# Fitting an antibody to the polar and aromatic face of a CBM2 domain

A surface built largely from β-strands poses an awkward chemical problem. Its serines, threonines and amides need hydrogen-bond partners when water is displaced, while its exposed aromatic rings offer nonpolar contact. Here an antibody Fv faced such a site on a CBM2 domain-containing protein from Actinomycetes.

Target sequence: MSLNSWNGGFVATVTVTAGSSGTNGWTVSMTLPSGATITNTWNAQASGTSGAVRFTNVSYNGRIAAGQSTQFGFQGTGSATGMTPSCTAS

Starting Fv: VH: EVQLVESGGGLVKPGGSLKLSCAASGFTFSNNWMSWVRQTPEKRLEWVAMILNNGGRTYYPDSVKGRFTISRDNAKNTLYLQMSSLRSEDTAMYYCARKDPDKGFDYWGQGTLVTVSA VL: DIQMTQSPASQSASLGESVTITCLASQTVFHRLAWYQQKPGKSPQLLIYAASMLADGVPSRFSGSGSGTKFSFKISSLQAEDFVSYYCQQNDWFSATFGGGTKLEIK

Structure prediction before any mutation:
Amino acid sequence: MSLNSWNGGFVATVTVTAGSSGTNGWTVSMTLPSGATITNTWNAQASGTSGAVRFTNVSYNGRIAAGQSTQFGFQGTGSATGMTPSCTAS
Amino acid sequence: EVQLVESGGGLVKPGGSLKLSCAASGFTFSNNWMSWVRQTPEKRLEWVAMILNNGGRTYYPDSVKGRFTISRDNAKNTLYLQMSSLRSEDTAMYYCARKDPDKGFDYWGQGTLVTVSA
Amino acid sequence: DIQMTQSPASQSASLGESVTITCLASQTVFHRLAWYQQKPGKSPQLLIYAASMLADGVPSRFSGSGSGTKFSFKISSLQAEDFVSYYCQQNDWFSATFGGGTKLEIK
């Protein structure tokens, strides 16, 4: 995960890398810090805008060959420091 | 209907300055990333500036960094490009474009011509 | 920076034929690749995004494929209005690079 922050805002880029089995869908979970709110998400669907959020693949990026990657991103307000993503493949 | 209308182009001498404007309508300007893209006489397309929806970040390629400044006035739905230290290679049609992080440049204006010549 | 190499620079074809245009990226752009059409005297118009997704209102004879570093754009059953210029573009969030363009000419 890469985070680009300024006073009152941030942009995050998340790289999803398939393991030895590849993926046919993925979910990335994370908890946003208090006061952080997502305002826009791209190349993924977000389950909500604050607190515990899940990001799921869109129609064209859920299938990832073994060892390959895709990316998604989101923009928000507040501070996003301390986020730790976890990923689940299907 | 989304409309982007550029203005402020013209003839300028090398080393000179020029400020372009883009009037936006038909969408919520303050929710959208905006960009300037130019097309040279050789028909090459080059992105030259981008600005996030609240103006918190701006981005430039090395070819114009330090010489061009993108800005926006969300209350007036207007995008700007301040150009300085202009060179002959900056001669181009300058397009105002909306930048969509999923799609790319999904709406373009008609362009305004900038000619840099002695 | 990511460099985009588009080929061919020009292509002749007849009505009803199919053509394929290729773009190569100097590093992976994942699926973030767009294709644009530009008619003479007009600004570019988005045709395809995310390598393969048709923009709204674009005819199905246009298609795109590829991921990573190699991308293809195809026009099936060429019509008279298709003999114009085409550009690829890597669609990074914070930058963009265009291919050199392809001019499609009627034979």
């Amino acid at each position: 995960m890469s985070l680009n922050s300024w006073n009152g805002g941030f942009v995050a880029t998340v790289t999803v890398t398939a393991g030895s089995s590849g993926t046919n869908g993925w979910t990335v979970s994370m908890t946003l810090p208090s006061g952080a709110t997502i305002t826009n998400t791209w190349n993924a669907q977000a389950s909500g805008t604050s607190g515990a959020v899940r990001f799921t693949n869109v129609s064209y990026n859920g299938r990832i060959a073994a060892g390959q990657s895709t990316q998604f991103g989101f923009q928000g307000t507040g501070s996003a420091t301390g986020m730790t993503p976890s990923c689940t493949a299907s | 209907e989304v409309q982007l209308v550029e203005s402020g182009g013209g003839l300028v001498k090398p080393g000179g300055s020029l400020k372009l404007s883009c009037a936006a309508s038909g969408f919520t300007f303050s929710n959208n990333w905006m960009s300037w893209v130019r097309q040279t006489p050789e028909k090459r397309l080059e992105w030259v500036a981008m600005i996030l929806n609240n103006g918190g970040r701006t981005y430039y390629p090395d070819s114009v960094k330090g010489r061009f400044t993108i800005s926006r006035d969300n209350a007036k739905n207007t995008l700007y490009l301040q150009m300085s230290s202009l060179r002959s290679e900056d001669t181009a049609m300058y397009y105002c474009a909306r930048k969509d992080p999923d799609k790319g440049f999904d709406y373009w204006g008609q362009g305004t011509l900038v000619t840099v010549s002695a | 920076d990511i460099q985009m190499t588009q080929s061919p620079a020009s292509q002749s074809a007849s009505l009803g034929e199919s053509v394929t245009i290729t773009c190569l990226a100097s590093q992976t752009v994942f699926h973030r690749l767009a294709w644009y059409q530009q008619k003479p005297g007009k600004s570019p118009q988005l045709l395809i995004y995310a390598a393969s997704m048709l923009a709204d209102g674009v005819p199905s004879r246009f298609s795109g494929s590829g991921s990573g570093t190699k991308f293809s754009f195809k026009i099936s059953s060429l019509q008279a209005e298709d003999f114009v210029s085409y550009y690829c573009q890597q669609n990074d969030w914070f930058s963009a690079t265009f291919g050199g363009g392809t001019k499609l000419e009627i034979k």

All structures and binding outcomes here were computed, and none was measured. Numbering runs sequentially along each chain, and residues without a heavy-chain or light-chain label belong to the target.

In the starting model, CDR-H2 met N4, S5 and W6, while CDR-H1, CDR-H3 and CDR-L3 surrounded W42. CDR-L1 lay along S69 to Q71, and CDR-L2 touched Y60. Each mutant was built on the current lead and compared with it.

## Heavy-chain P101M and D102Y, light-chain W93Y

Together, these replacements were predicted to destabilize the complex. All three original residues had packed against W42, and heavy-chain D102 had also hydrogen-bonded to the N43 backbone. The mutant could not be placed reliably, so the cause stayed unresolved.

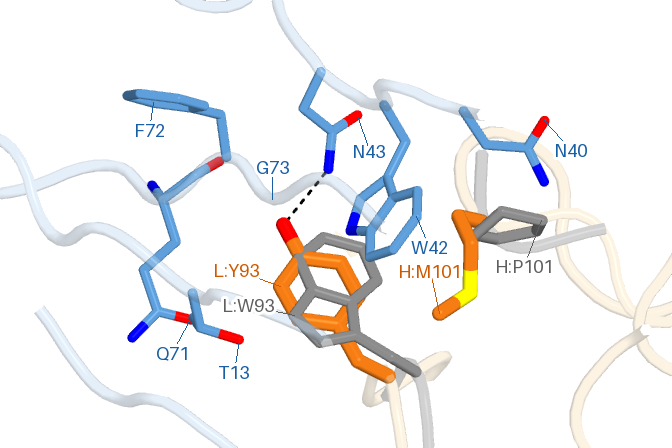
Light-chain W93Y and heavy-chain P101M near W42 and N43, with old side chains gray, new ones orange and target residues blue. These views use one predicted model apiece and draw its polar contacts as dashes; a bond that most other predictions lack is treated as absent in the text.

## Heavy-chain N54S and R57L, light-chain H31Y

The predicted effect was essentially neutral, and the starting design remained the current lead. In CDR-H2, heavy-chain R57L traded hydrogen bonds to N4 and the S5 backbone for packing on N4, W6 and V11, perhaps an even exchange. The other two positions only grazed the target before and after.

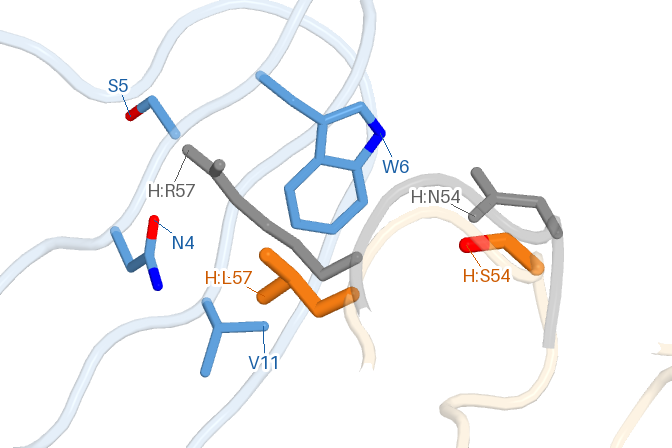
Heavy-chain R57L and N54S beside N4, S5, W6 and V11.

## Heavy-chain R57S and P101G, light-chain F30I

The calculation disfavored this mutant, which had no dependable binding geometry. Smaller side chains may have withdrawn support at once from W6, W42 and the S69 to Q71 strand.

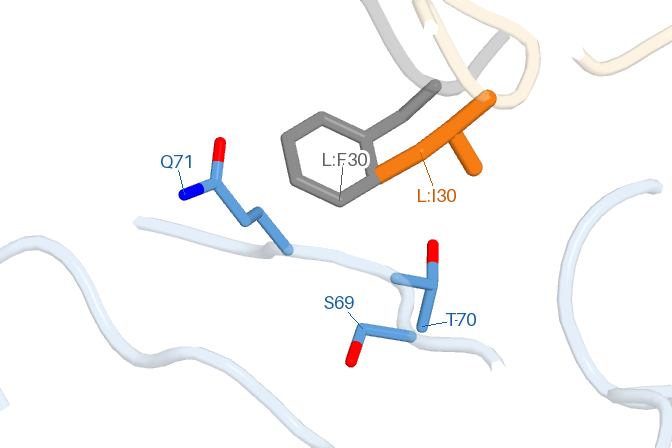
Light-chain F30I beside S69, T70 and Q71.

## Heavy-chain W33F, light-chain W93F

This pair was expected to enhance affinity and became the current lead. Heavy-chain F33, in CDR-H1, stayed on W42 but lost the indole's hydrogen bond to Q75. Light-chain F93, in CDR-L3, kept W42, N43 and F72 and added T13 and Q71, while light-chain F94 also reached W42. Smaller rings may have settled more closely around that tryptophan.

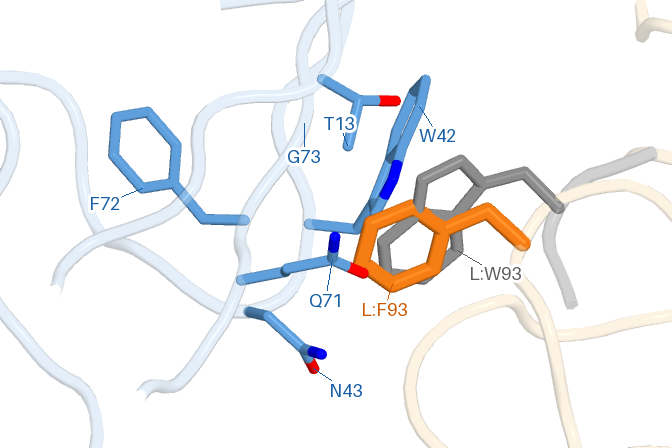
Light-chain W93F among T13, W42, N43, Q71 and F72.

## Heavy-chain L52Y, G56E and P101A

Here the predicted effect was negative. Heavy-chain Y52 added V11 to its W6 contact, heavy-chain E56 hydrogen-bonded to W6, and heavy-chain A101 still touched W42. However, heavy-chain F33 left W42, heavy-chain R57 released the S5 backbone, and light-chain F93 lost N43. Those losses apparently outweighed the local gains.

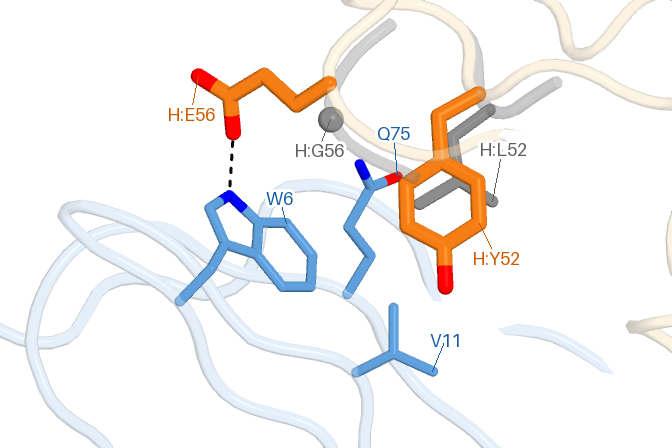
Heavy-chain L52Y and G56E near W6, V11 and Q75.

## Light-chain A50Y, M53I and F93Y

These replacements were expected to reduce affinity. In CDR-L2, light-chain Y50 and I53 both kept Y60, with the tyrosine also reaching N61 and bonding to T70. Light-chain Y93 formed hydrogen bonds to N43 and the Q71 backbone. The richer contacts did not explain the setback.

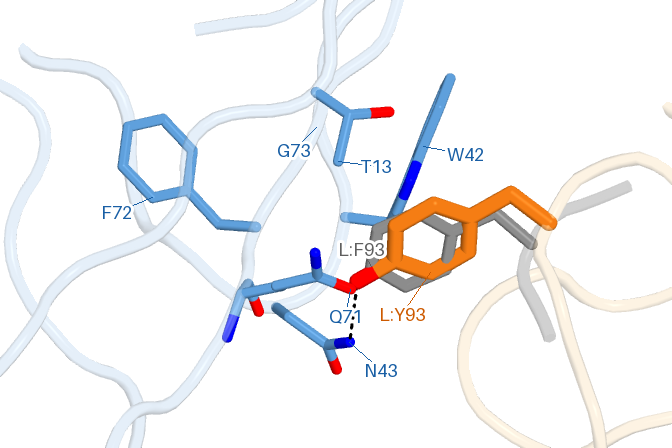
Light-chain F93Y near W42, N43 and Q71.

## Heavy-chain F33L, G56L and P101K

This combination was disfavored by the calculation. Heavy-chain L56 gained packing on W6, and heavy-chain K101 touched N40 as well as W42. But heavy-chain L33 lost W42, and light-chain F93 slipped from T13, N43 and Q71 toward V11, suggesting a loosened aromatic cluster.

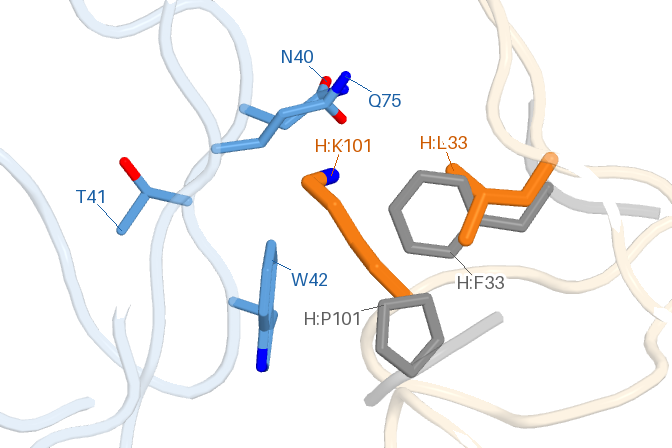
Heavy-chain P101K and F33L near N40, W42 and Q75.

## Heavy-chain G56L, light-chain F30H and F93D

Predicted to stabilize the complex, this mutant became the current lead. Heavy-chain L56 packed on W6, which glycine had only brushed. Light-chain H30 preserved the phenylalanine's packing and added hydrogen bonds to S69 and Q71, while light-chain H31 bonded to T70. Light-chain D93 gave up broad packing but kept W42, hydrogen-bonding to it and T13. A polar ring plausibly suited the polar strand, though no replacement could be credited alone.

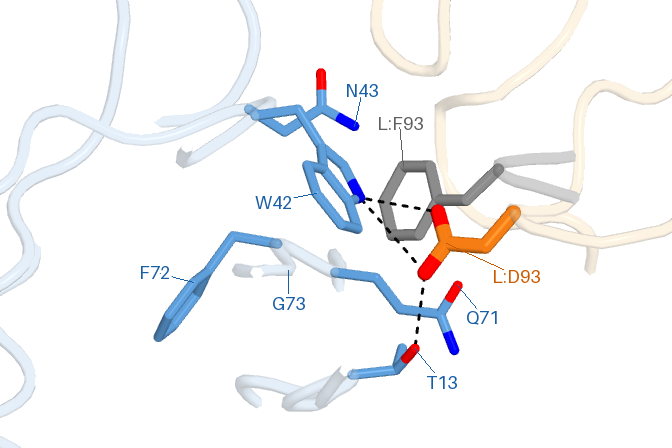
Light-chain F93D beside T13 and W42.

## Heavy-chain R57Y and T58S, light-chain H31N

The predicted effect was strongly negative. Heavy-chain Y57 packed on N4 and W6 without the arginine's hydrogen bonds, and heavy-chain position 58 remained out of contact. Light-chain N31 lost the histidine's hold on Y60, N61 and T70, and light-chain H30 lost its Q71 bond. Weakening both ends of this interface together may have been costly.

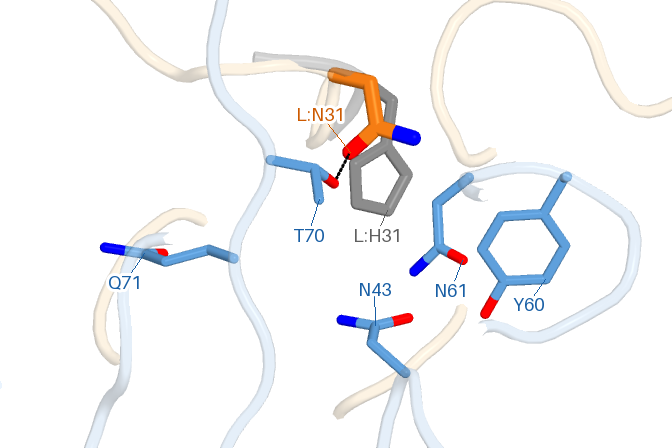
Light-chain H31N near Y60, N61 and T70.

## Heavy-chain R57W, light-chain A50F and D93N

The calculation heavily disfavored this set and found no convincing pose. Large rings had replaced residues against W6 and Y60, and the charge beside W42 was gone, but the failure could not be traced further.

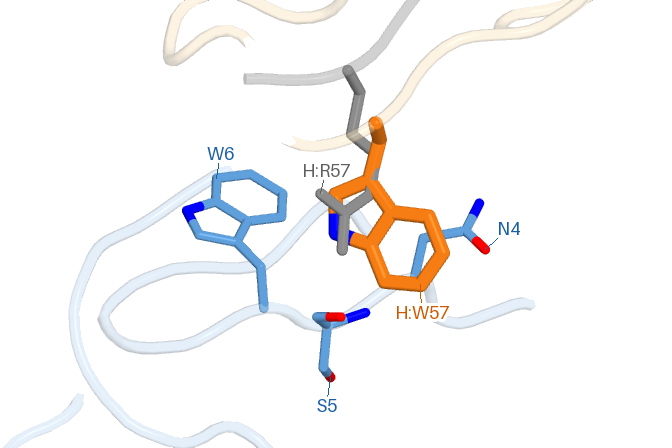
Heavy-chain R57W beside N4, S5 and W6.

## Heavy-chain D102E, light-chain A50H and F94Y

Affinity was expected to fall. Heavy-chain E102 kept the aspartate's contacts and bonded to Y60, light-chain H50 stayed on Y60, and light-chain Y94 added N4 and a T13 hydrogen bond to its V11 contact. Meanwhile, heavy-chain R57 lost its N4 bond, light-chain H30 the S69 backbone, and light-chain H31 Y60. The larger side chains may have displaced existing interactions.

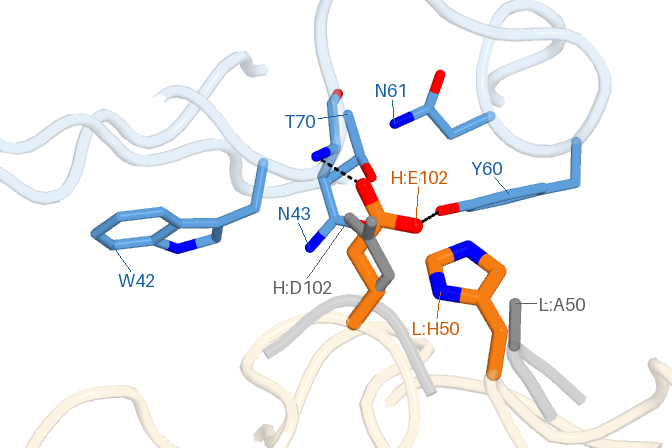
Heavy-chain D102E and light-chain A50H near W42, N43 and Y60.

## Heavy-chain D102N, light-chain H30S and A50M

Marked destabilization of the complex was predicted. Heavy-chain N102 held the N43 backbone but lost W42. Light-chain S30 retained only the S69 backbone bond, probably being too short to cover the strand. Light-chain M50 still met Y60, but light-chain H31 left Y60 and N61.

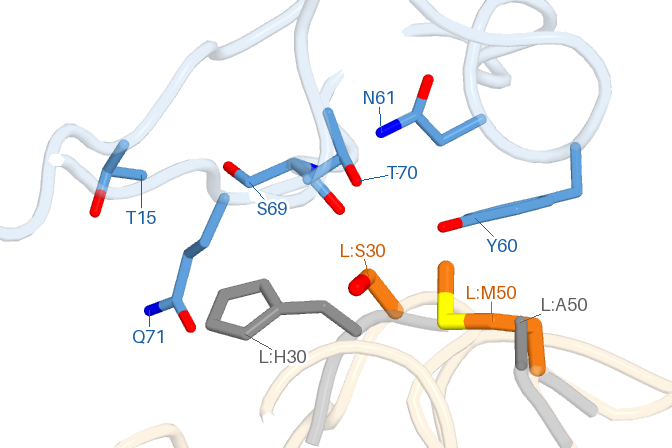
Light-chain H30S and A50M near Y60 and S69 to Q71.

## Light-chain H31N, R32Q and D93F

The predicted effect was positive, making this the current lead. Light-chain N31 kept the T70 bond while giving up Y60 and N61. Light-chain Q32 preserved the arginine's Q71 bond and added packing, as paired amides can. Light-chain F93 exchanged the aspartate's hydrogen bonds for packing on V11 alongside W42.

Light-chain H30 lost its Q71 and S69 backbone bonds, but heavy-chain L52 reached V11, heavy-chain Y59 packed on N4, and light-chain S67 bonded to Q68. With light-chain H31N and phenylalanine at light-chain 93 each on both sides of earlier and present comparisons, their value probably depended on their neighbors.

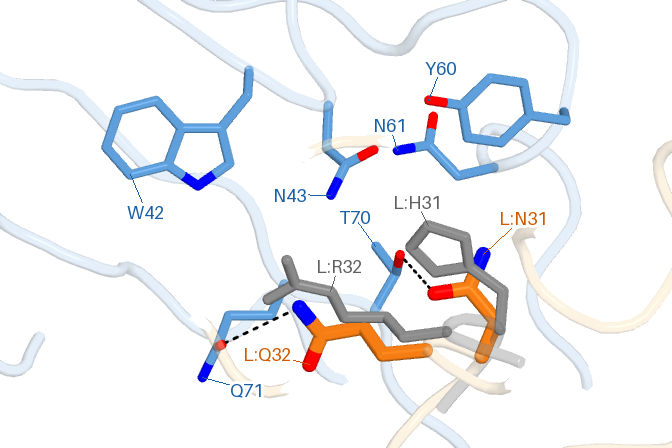
Light-chain H31N and R32Q near Y60, T70 and Q71.

## Heavy-chain Y59N and D102M, light-chain Y49I

This mutant was expected to reduce affinity sharply. Heavy-chain N59 lost N4, and light-chain I49, a framework residue, lost Y60. Heavy-chain M102 touched N43 and Y60 but gave up W42 and the N43 backbone bond, which its side chain could not supply. Several anchors seemed to fail together.

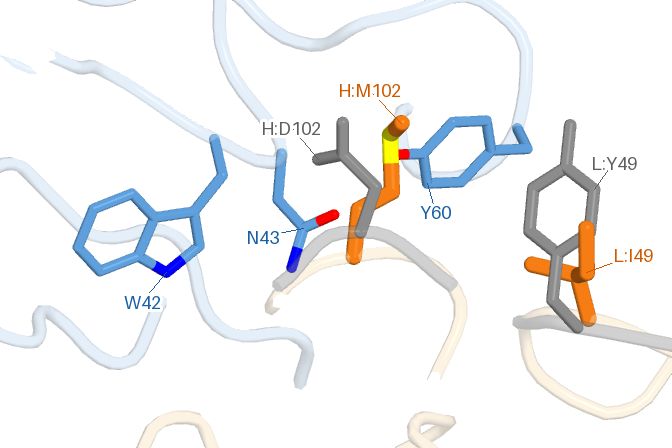
Heavy-chain D102M and light-chain Y49I near W42, N43 and Y60.

## Heavy-chain R57Y and T58S

The calculation found little difference, so the current lead stood. Heavy-chain Y57 kept W6 and swapped the S5 backbone bond for N4 packing, while heavy-chain position 58 again made no lasting contact. Unlike in the earlier lead, the arginine had no N4 bond to lose, which may have made the pair easier to tolerate.

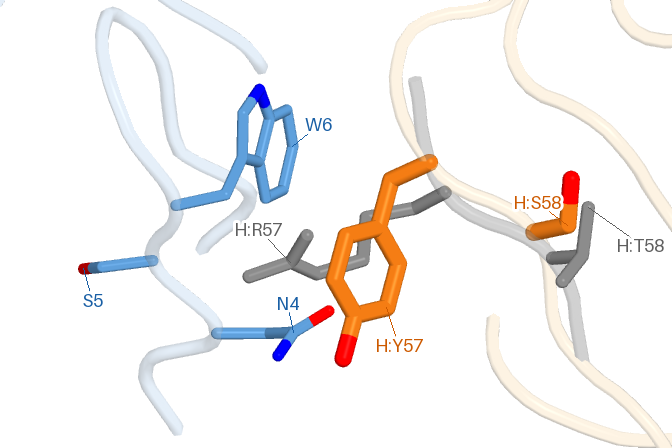
Heavy-chain R57Y and T58S near N4, S5 and W6.

## Light-chain Y49N and F93L

These replacements were predicted to destabilize the complex severely. Light-chain N49 lost Y60, and light-chain L93 kept W42 but not V11. Light-chain Q32 also lost its Q71 bond, and light-chain F94 left T13. Removing either ring could have been responsible.

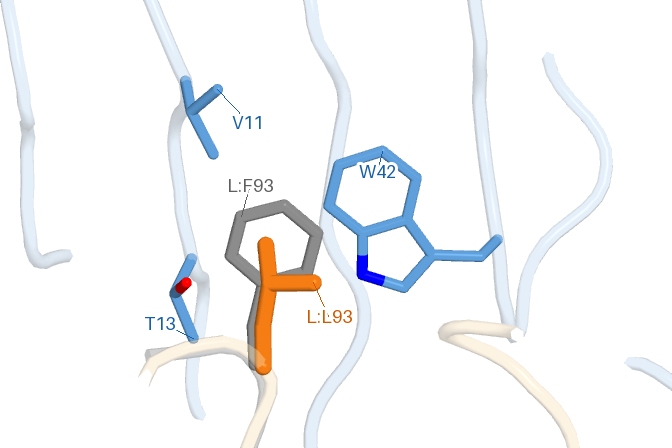
Light-chain F93L beside V11, T13 and W42.

## Heavy-chain R57F, light-chain T28H and Y49I

A large negative effect was predicted. Heavy-chain F57 traded the S5 backbone bond for packing extending from N4 to F10 and V11, and light-chain H28 gained a Q68 bond. Yet heavy-chain L52 left W6, heavy-chain Y59 lost its N4 bond, and light-chain I49 again missed Y60. Every removal of light-chain Y49 had fared badly, implicating that ring, although it was never tested alone.

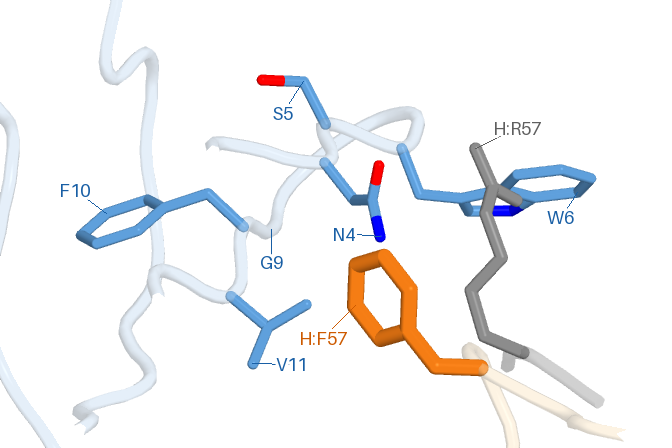
Heavy-chain R57F near N4, W6, F10 and V11.

## What this target wants from a binder

The best design carried heavy-chain W33F and G56L with light-chain F30H, H31N, R32Q and W93F. The calculation favored it strongly over the start, with moderate confidence in its interface.

Final Fv: VH: EVQLVESGGGLVKPGGSLKLSCAASGFTFSNNFMSWVRQTPEKRLEWVAMILNNGLRTYYPDSVKGRFTISRDNAKNTLYLQMSSLRSEDTAMYYCARKDPDKGFDYWGQGTLVTVSA VL: DIQMTQSPASQSASLGESVTITCLASQTVHNQLAWYQQKPGKSPQLLIYAASMLADGVPSRFSGSGSGTKFSFKISSLQAEDFVSYYCQQNDFFSATFGGGTKLEIK

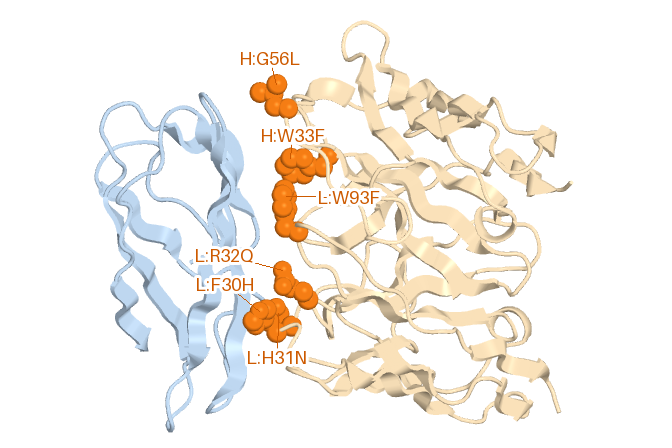
The final complex, with the target pale blue, the binder pale orange and side chains differing from the start as orange spheres.

The predictions favored surrounding W42 with heavy-chain F33, P101 and D102, the aspartate also bonding to the N43 backbone. Light-chain 93 completed this group as phenylalanine, though aspartate served in another context. Around N4, W6 and V11, they favored leucines at heavy-chain 52 and 56, with heavy-chain Y59 and light-chain F94 alongside. Heavy-chain R57 was replaceable by leucine or tyrosine in some backgrounds.

Along S69 to Q71, the preference was for polar side chains able to pack and hydrogen-bond, namely light-chain H30, N31 and Q32. At Y60, it was for aromatic light-chain Y49 beside a small light-chain A50.

The predictions argued against replacing heavy-chain P101 or D102, enlarging light-chain A50, or removing light-chain Y49, although each verdict came from combined replacements. New contacts also offered little predicted benefit when established ones were lost around them.